# Designing a nanobody against a Bacteroidaceae carboxypeptidase-like regulatory domain

An isoleucine on a surface strand is the landmark of this site, a hydrophobic side chain among threonines, asparagines and glycines. It belongs to the target, a carboxypeptidase-like regulatory domain-containing protein from Bacteroidaceae.

The target sequence, possibly a single domain of the protein: MVVAANESSSPHADAIESILQQKTINGKVLDATGEPIIGANVLVKGTTNGTITDIDGKFTLNVPTECVLQISYIGFNTQEIKVTS

The starting binder, a 124-residue nanobody: QVQLQESGGGLVQAGGSLRLSCAASGRSLNSYVIGWFRQAPGKEREFVAAITWSQGNTYDADSVKGRFAISRDNAKNTVYLQMNSLKPEDTAVYYCAAVRLGRQFNLAEQYAYWGQGTQVTVSS

Backbone model:
């Protein structure tokens, strides 16, 4: 299971508030052959903040500036991806 | 278009149980997540639980984990919310809603289709 994720948000707050701000990430989940995995779980670890990949294997999720994403799908090992700054 | 109709709300004593139903119609739900939200007076809508229609994966808010269970019956196009060990804090209007895959299922503003709501009142 291959995961590619990008950041697209731009905080407008002071330095203290930007440390605490959310950001929007976009990603895509693919199998080993490069085909999209539809219906994969994408959750912020330890929370119910999450999404499910669409028909193109894509997701959009608003996350804390530091967090761990858990990407899971039945029949695959769960992957954890650290999201920073 | 997806049309959603909740039923099963009512008055119940603390510690009691209720089962809410959400009947869906209009189109196939295979590309949707069905969620339950609740709104107490003066508060924002709060995520309660969600289920993926096609796969049946479930997600529960921490405040209801272990007490509420979401499920679905594909043949009846219906999602259920089994609510056990009810507390006065669970008093709210409960809404069923639908959002396409790829969207954030714990955020009410992401949901495109909403039912009209059903009142649940838990007396102490």
């Amino acid at each position: 299971m291959v995961v590619a994720a990008n950041e697209s948000s731009s905080p407008h707050a002071d330095a203290i508030e930007s440390i605490l701000q959310q950001k929007t990430i976009n990603g895509k989940v693919l199998d080993a052959t490069g085909e999209p995995i539809i219906g994969a779980n994408v959750l912020v670890k330890g929370t119910t903040n999450g999404t499910i990949t669409d028909i193109d294997g894509k997701f959009t999720l608003n996350v804390p500036t530091e967090c761990v994403l858990q990407i899971s799908y039945i029949g695959f090992n769960t992957q954890e991806i650290k999201v920073t700054s | 278009q997806v049309q959603l109709q909740e039923s099963g709300g009512g008055l119940v004593q603390a510690g009691g149980s209720l089962r809410l139903s959400c009947a869906a119609s209009g189109r196939s739900l295979n590309s949707y997540v069905i969620g339950w939200f609740r709104q107490a007076p003066g508060k924002e809508r709060e995520f309660v639980a969600a289920i993926t229609w096609s796969q049946g994966n479930t997600y529960d808010a921490d405040s209801v984990k272990g007490r509420f269970a979401i499920s679905r019956d594909n043949a009846k196009n219906t999602v259920y919310l089994q609510m056990n060990s009810l507390k006065p804090e669970d008093t709210a209007v409960y809404y069923c809603a639908a959002v396409r895959l790829g969207r954030q299922f714990n955020l009410a503003e992401q949901y495109a289709y909403w039912g009209q709501g059903t009142q649940v009142t838990v007396s102490s």

Numbering runs sequentially along each chain and follows no antibody scheme. The structures and outcomes here are all computational predictions, and none comes from a laboratory measurement.

At the start, the binder's third binding loop, CDR3, pairs its backbone with the target strand from Gly50 to that isoleucine, Ile52. CDR2 meets target Asn41 and Ile52, and framework Phe47 rests on target Thr48. Each trial modifies the best design so far, called the reference, and is compared with it.

1. L101G, in CDR3, has a strongly positive predicted binding outlook. Binder Leu101 lies against target Ile52 and Asp54, whereas glycine only grazes Ile52, Thr53 and Asp54. Elsewhere, binder Val33 reaches target Ile52 and binder Gln55 reaches target Tyr73 and the Ile74 backbone, while binder Tyr59 and Phe105 lose some packing. Leucine may fit awkwardly here, so that removing it lets the loops settle. This design becomes the reference.

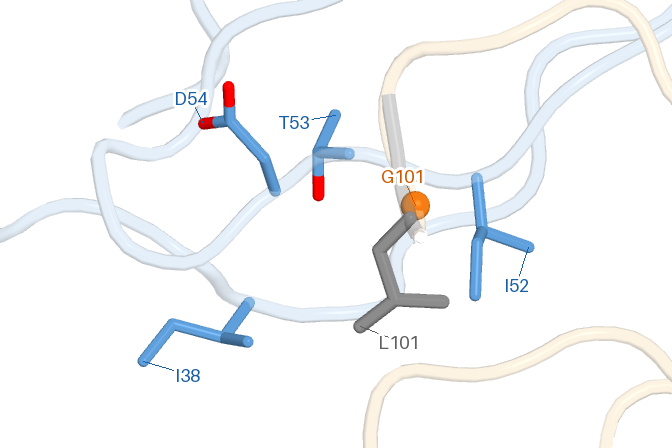
L101G beside target Ile38, Ile52, Thr53 and Asp54, with the old side chain in gray, the new residue in orange and the target's residues in blue. Dashes in these pictures mark polar contacts in a single prediction; only those that persist from model to model count as bonds in the text.

2. Carrying S31A in CDR1 and F105V in CDR3, the binder is predicted to interact far more weakly than the reference. Either residue at binder position 31 only brushes target Ile38 and Ile52. Binder Val105 keeps the backbone hydrogen bond to target Gly50 but loses phenylalanine's contact with Thr51. The missing ring is the likelier cause, though the changes are not separated. Neither is kept.

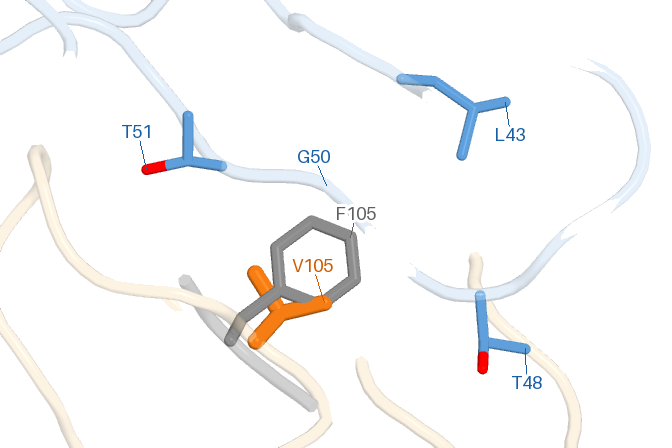
F105V beside target Leu43, Thr48, Gly50 and Thr51.

3. After G101Y, predicted binding improves. Where glycine offers almost no contact, the tyrosine ring spreads over target Gly39, Ile52, Thr53 and Asp54, although the contacts that binder Val33 and Gln55 gain in trial 1 disappear. Since tyrosine beats glycine and glycine beats leucine, shape probably matters more than size: a flat ring may suit this surface better than a branched chain. Tyr101 is carried forward.

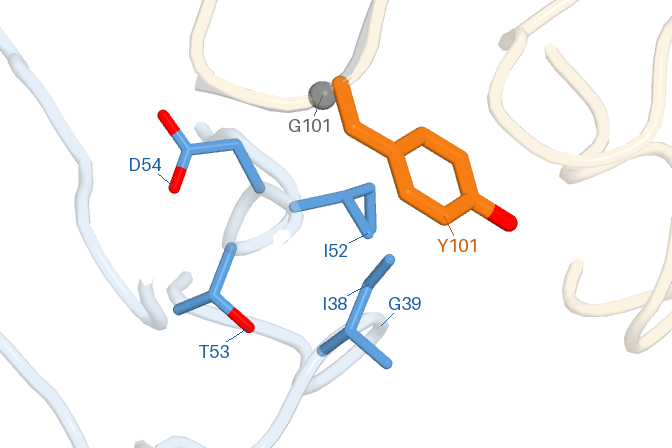
G101Y beside target Ile38, Gly39, Ile52, Thr53 and Asp54.

4. With Q55Y in CDR2, the modelled complex is likely looser than with the reference. Binder Gln55 touches target Gly39 and hydrogen-bonds to its backbone. Tyrosine still touches Gly39 but bonds to the backbone of target Ile38 instead. The slimmer, more flexible amide may meet this stretch of backbone at a better angle. Gln55 stays.

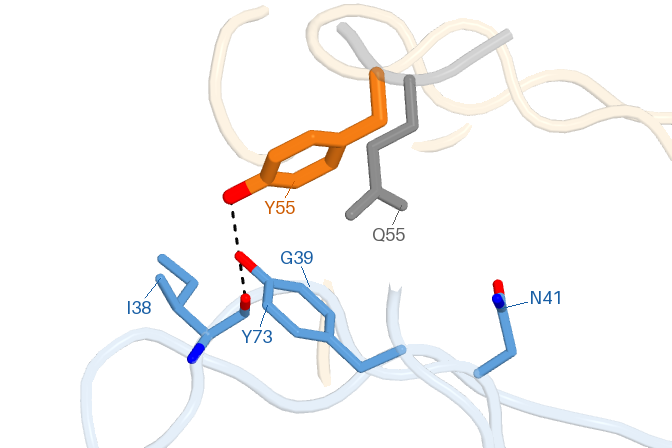
Q55Y beside target Ile38, Gly39, Asn41 and Tyr73.

5. For T52V in CDR2, the computed binding outlook is positive. Both the old and new binder residues sit against target Ile52, and binder Gln55 now gains a hydrogen bond to target Asn41. Valine has nearly the shape of threonine, with a methyl in place of the hydroxyl, which plausibly makes it a better neighbor for a hydrocarbon side chain. Val52 joins the reference.

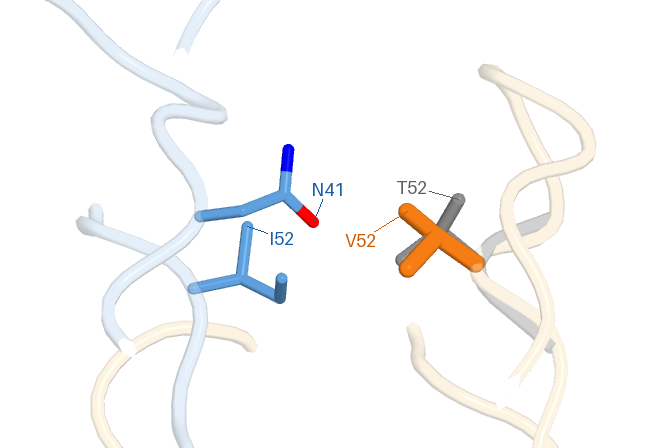
T52V beside target Asn41 and Ile52.

6. Carrying N57Y in CDR2, the binder is expected to hold the target more weakly than the reference does. Binder Asn57 hydrogen-bonds to target Asn41, while tyrosine merely leans on it. The backbone bond from binder Gly102 to target Thr60 also goes. An amide can both donate and accept hydrogen bonds, and ring contact seems a poor substitute here. The change is dropped.

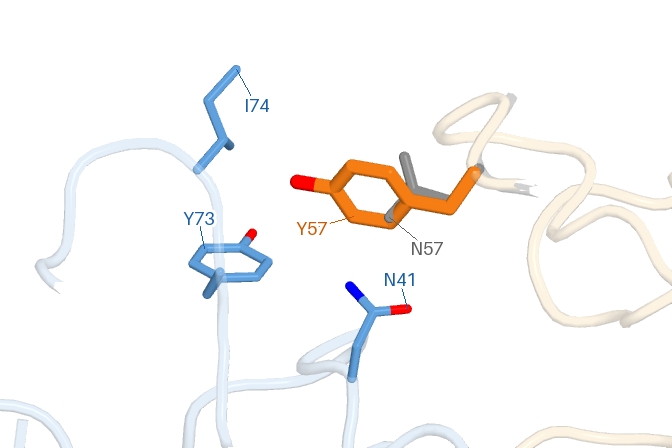
N57Y beside target Asn41, Tyr73 and Ile74.

7. After Y101P and F105N, predicted binding is greatly reduced. Binder Pro101 touches target Ile52 and Asp54 but gives up Ile38, Gly39 and Thr53, which tyrosine covers in the current reference. Binder Asn105 adds a hydrogen bond to the target Gly50 backbone but leaves Thr51. Bonds to target Asn41 and Thr60 are lost elsewhere. Removing either ring could be costly, and this trial cannot apportion the blame. The reference stands.

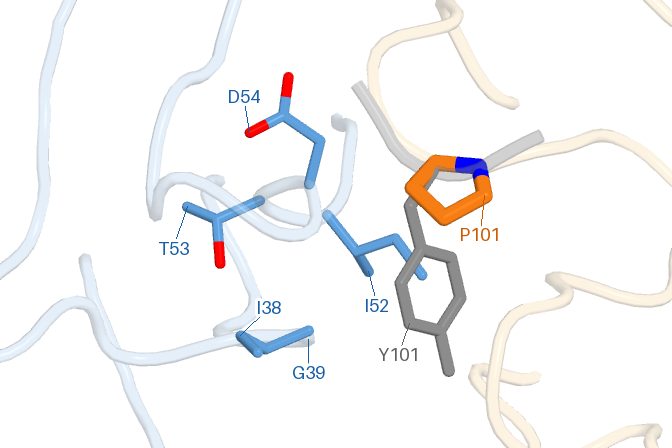
Y101P beside target Ile38, Gly39, Ile52, Thr53 and Asp54.

8. With S31Q and N106D, the complex is predicted to be tighter than with the reference. Binder Ser31 has no lasting contact, but the longer glutamine reaches target Ile38. In CDR3, Asn106 rests on target Thr48 and Asn49, whereas aspartate stays against Thr48 and hydrogen-bonds to it and to the Asn49 backbone. A carboxylate is a good acceptor for hydroxyl and backbone NH groups. Either change could supply the gain, and both are carried forward.

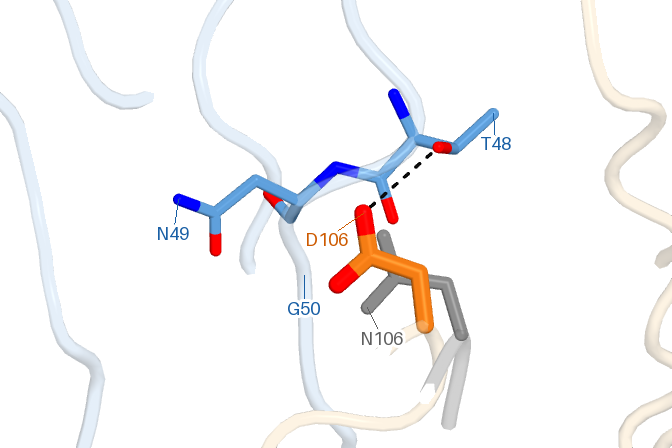
N106D beside target Thr48, Asn49 and Gly50.

9. R103D, in CDR3, has a strongly negative predicted binding outlook. Both residues bond to target Thr51 through their own backbone, and the only contact lost is between binder Asn57 and target Asn41. That hardly explains so large a drop. The reversed charge or altered loop preferences may contribute. Arg103 stays.

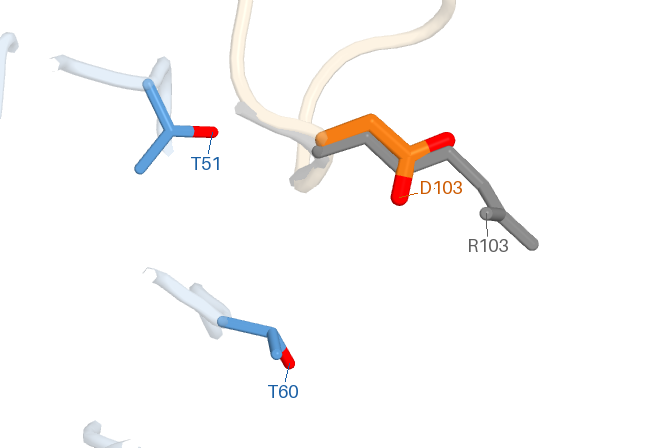
R103D beside target Thr51 and Thr60.

10. Carrying D106Y, the binder forms a far weaker predicted interaction than the reference. The variant cannot be placed reliably on the target, so its contacts are unknown. A bulky ring presumably cannot reproduce the compact aspartate's hydrogen bonds to the target loop at Thr48 and Asn49. Asp106 is retained.

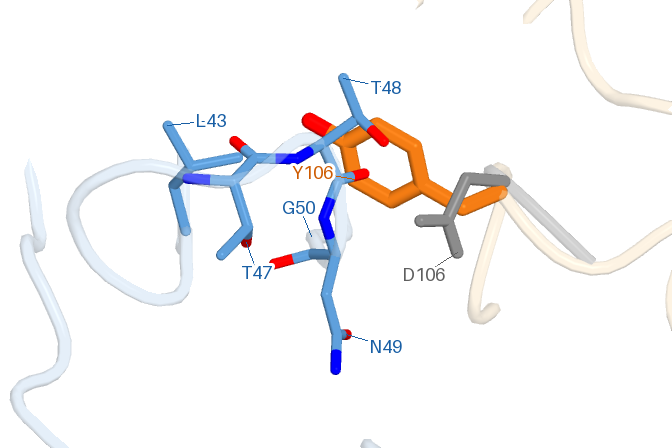
D106Y laid onto the reference pose, beside target Leu43, Thr47, Thr48, Asn49 and Gly50.

11. After Y101F and R103L, computed binding falls sharply. In the reference, binder Tyr101 covers the patch around target Ile52, and the backbone of binder Arg103 bonds to target Thr51. No dependable arrangement emerges for the variant, and this trial alone cannot distinguish loss of the hydroxyl from loss of the arginine. Both changes are set aside.

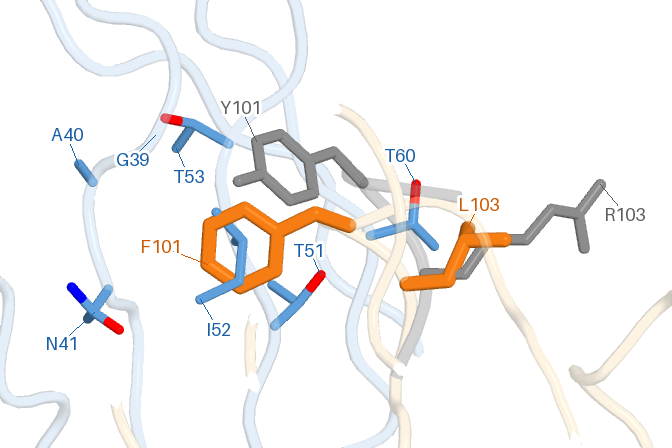
Y101F and R103L laid onto the reference pose, beside target Gly39, Asn41, Thr51, Ile52, Thr53 and Thr60.

12. With Q31S and Y101L, both returns to starting residues, the modelled complex is likely much looser. Binder Ser31 lets go of target Ile38. Binder Leu101 keeps target Ile52 and Asp54 but misses Ile38, Gly39 and Thr53, and binder Gln55 loses its bond to target Asn41. This agrees with leucine's apparent poor fit in trial 1, though serine may share the cost. The reference is unchanged.

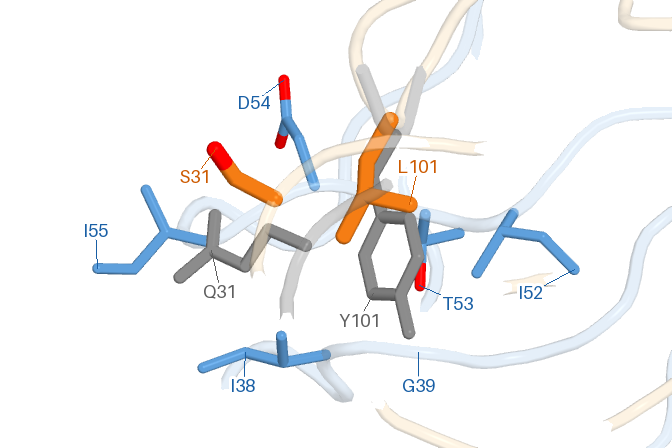
Y101L and Q31S beside target Ile38, Gly39, Ile52, Thr53, Asp54 and Ile55.

13. For Y101F alone, the predicted binding outlook is about neutral. Phenylalanine loses target Ile38 but still covers Gly39, Ile52, Thr53 and Asp54, suggesting that the ring does most of the work and the hydroxyl little. This also points to R103L as the likely source of the drop in trial 11. The reference keeps Tyr101.

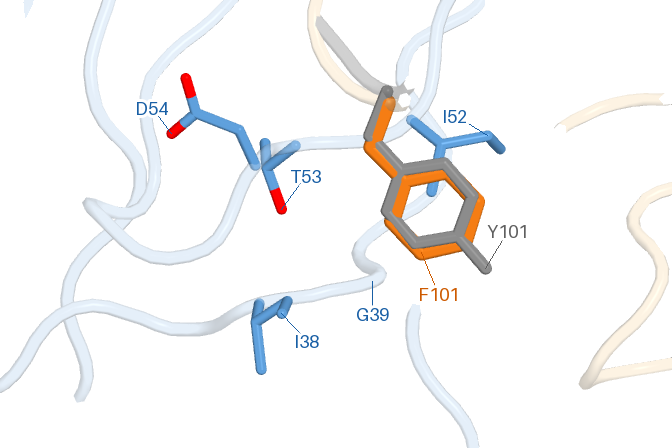
Y101F beside target Ile38, Gly39, Ile52, Thr53 and Asp54.

14. Carrying Y59I in CDR2, the binder is expected to interact far more weakly than the reference. Binder Tyr59 hydrogen-bonds to target Asn41 and lies against Leu43, while isoleucine touches target Thr48 instead. Binder Gln55 and Asn57 also lose their bonds to Asn41, as does binder Gly102 to target Thr60. Tyrosine may therefore support a wider polar network, whose loss new packing by binder Gln55 and Phe105 does not offset. Tyr59 stays.

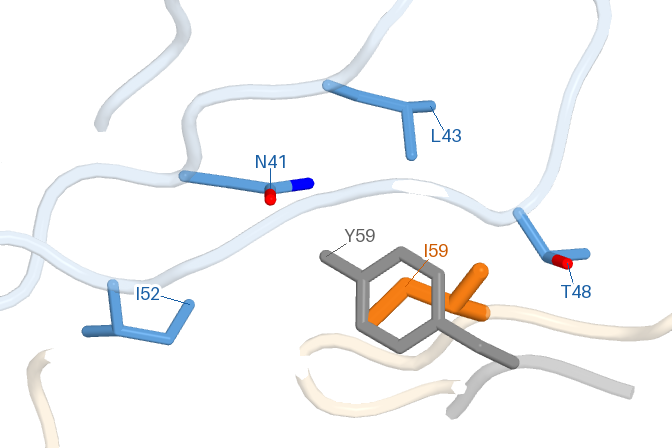
Y59I beside target Asn41, Leu43, Thr48 and Ile52.

15. After Y101F and G102S, predicted binding is much reduced. The variant has no trustworthy placement to inspect, but Y101F alone is about neutral, so suspicion falls on serine. In the reference, binder Gly102 forms backbone hydrogen bonds with target Ile52 and Thr60. That close approach may leave no room for a side chain, or may need backbone angles that favor glycine. Neither change is kept.

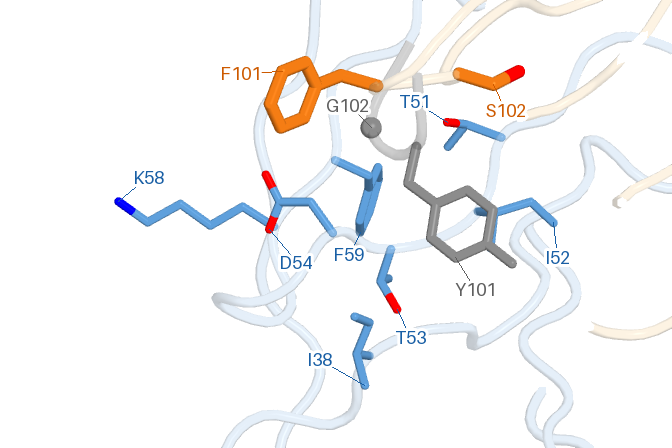
Y101F and G102S laid onto the reference pose, beside target Ile38, Thr51, Ile52, Thr53, Asp54, Lys58 and Phe59.

16. With F105W, the computed complex is likely looser than with the reference. Tryptophan preserves phenylalanine's contacts with target Gly50 and Thr51, reaches Ile52 and adds a hydrogen bond to the Thr48 backbone. These contacts do not account for the decline, although the larger ring might introduce strain. Phe105 stays.

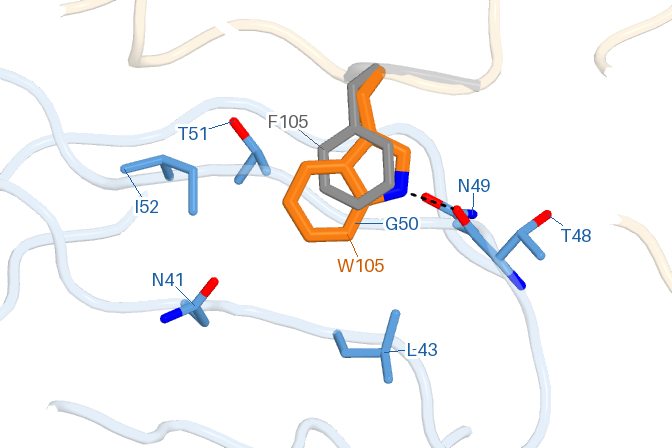
F105W beside target Asn41, Leu43, Thr48, Asn49, Gly50, Thr51 and Ile52.

17. R103P has a strongly negative computed binding outlook. Its position on the target is too uncertain to yield contacts. Proline lacks a backbone NH and restricts the chain, which could disrupt the bond to target Thr51. Yet aspartate, and apparently leucine, also fare badly here, so something in the arginine side chain probably matters too. The change is dropped.

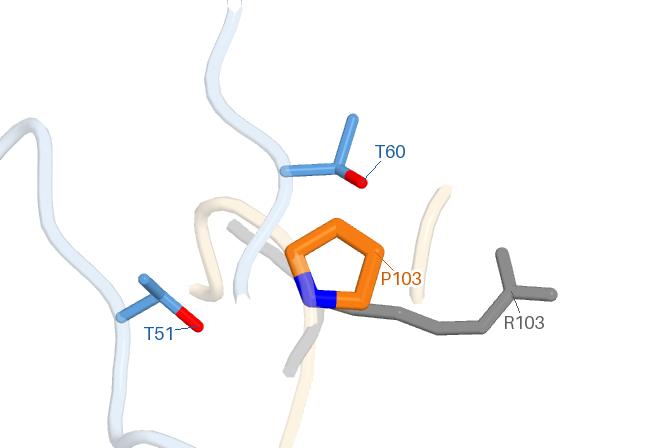
R103P laid onto the reference pose, beside target Thr51 and Thr60.

18. Carrying R103K and F105L, the binder forms a much weaker modelled interaction than the reference. Lysine keeps the positive charge and the backbone bond to target Thr51. Leucine holds target Gly50 but loses Thr51, as valine and asparagine do at this position. Contacts with target Asn41, Asp54 and Thr60 also slip elsewhere. The pattern suggests a need for the ring at binder position 105, but lysine is not cleared. The reference stands.

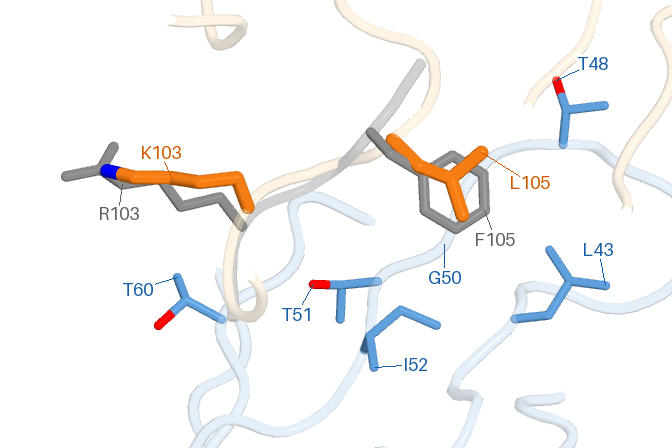
F105L and R103K beside target Leu43, Thr48, Gly50, Thr51, Ile52 and Thr60.

19. After Y101P alone, predicted binding drops steeply. Proline retains only target Ile52 and Asp54 from tyrosine's footprint. Despite some new packing elsewhere, binder Gln55 loses its bonds to target Gly39 and Asn41, and binder Gly102 its bond to target Thr60. Proline probably both uncovers the patch and distorts the neighboring backbone, and it can cause a large loss without the F105N of trial 7. Tyr101 stays.

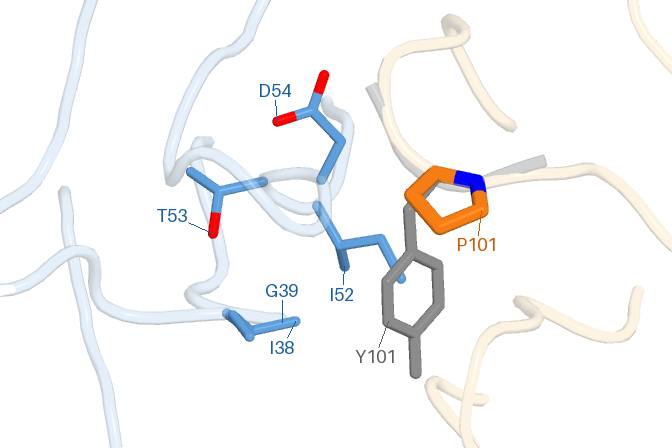
Y101P beside target Ile38, Gly39, Ile52, Thr53 and Asp54.

The best design overall comes from trial 8 and carries S31Q, T52V, L101Y and N106D relative to the start. It is predicted to bind far better than the starting nanobody, and its interface is modelled with confidence.

Its sequence: QVQLQESGGGLVQAGGSLRLSCAASGRSLNQYVIGWFRQAPGKEREFVAAIVWSQGNTYDADSVKGRFAISRDNAKNTVYLQMNSLKPEDTAVYYCAAVRYGRQFDLAEQYAYWGQGTQVTVSS

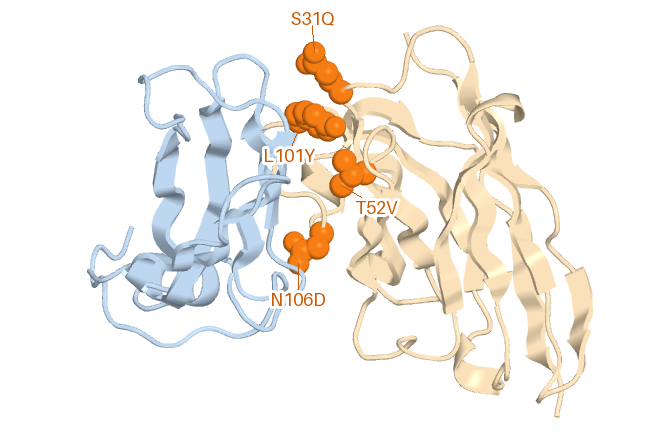
The whole final complex, with the target in pale blue, the binder in pale orange and the side chains that differ from the start as orange spheres.

Against this target, the predictions favor a CDR3 whose backbone pairs with target Gly50 to Ile52 and with Thr60. That loop does best with tyrosine or phenylalanine at binder position 101, glycine at 102, arginine at 103 and phenylalanine at 105. Aspartate at binder position 106 appears to suit the target's Thr48 and Asn49 loop, though it shares its credit with binder Gln31, which reaches target Ile38. In CDR2, the predictions favor a small hydrophobic Val52 against the target's isoleucine, with Gln55, Asn57 and Tyr59 as hydrogen-bond partners for target Asn41. Binder Phe47 and Gln104 also make contact but are untested.

The predictions argue against leucine or proline at binder position 101, replacing Arg103 or Tyr59, and bulky tyrosines at 55, 57 or 106. Tryptophan at 105 is also disfavored, as, on the evidence of paired changes, are smaller residues there and serine at 102. Added packing is generally not favored when it comes at the expense of hydrogen bonds to target Asn41 and the target backbone.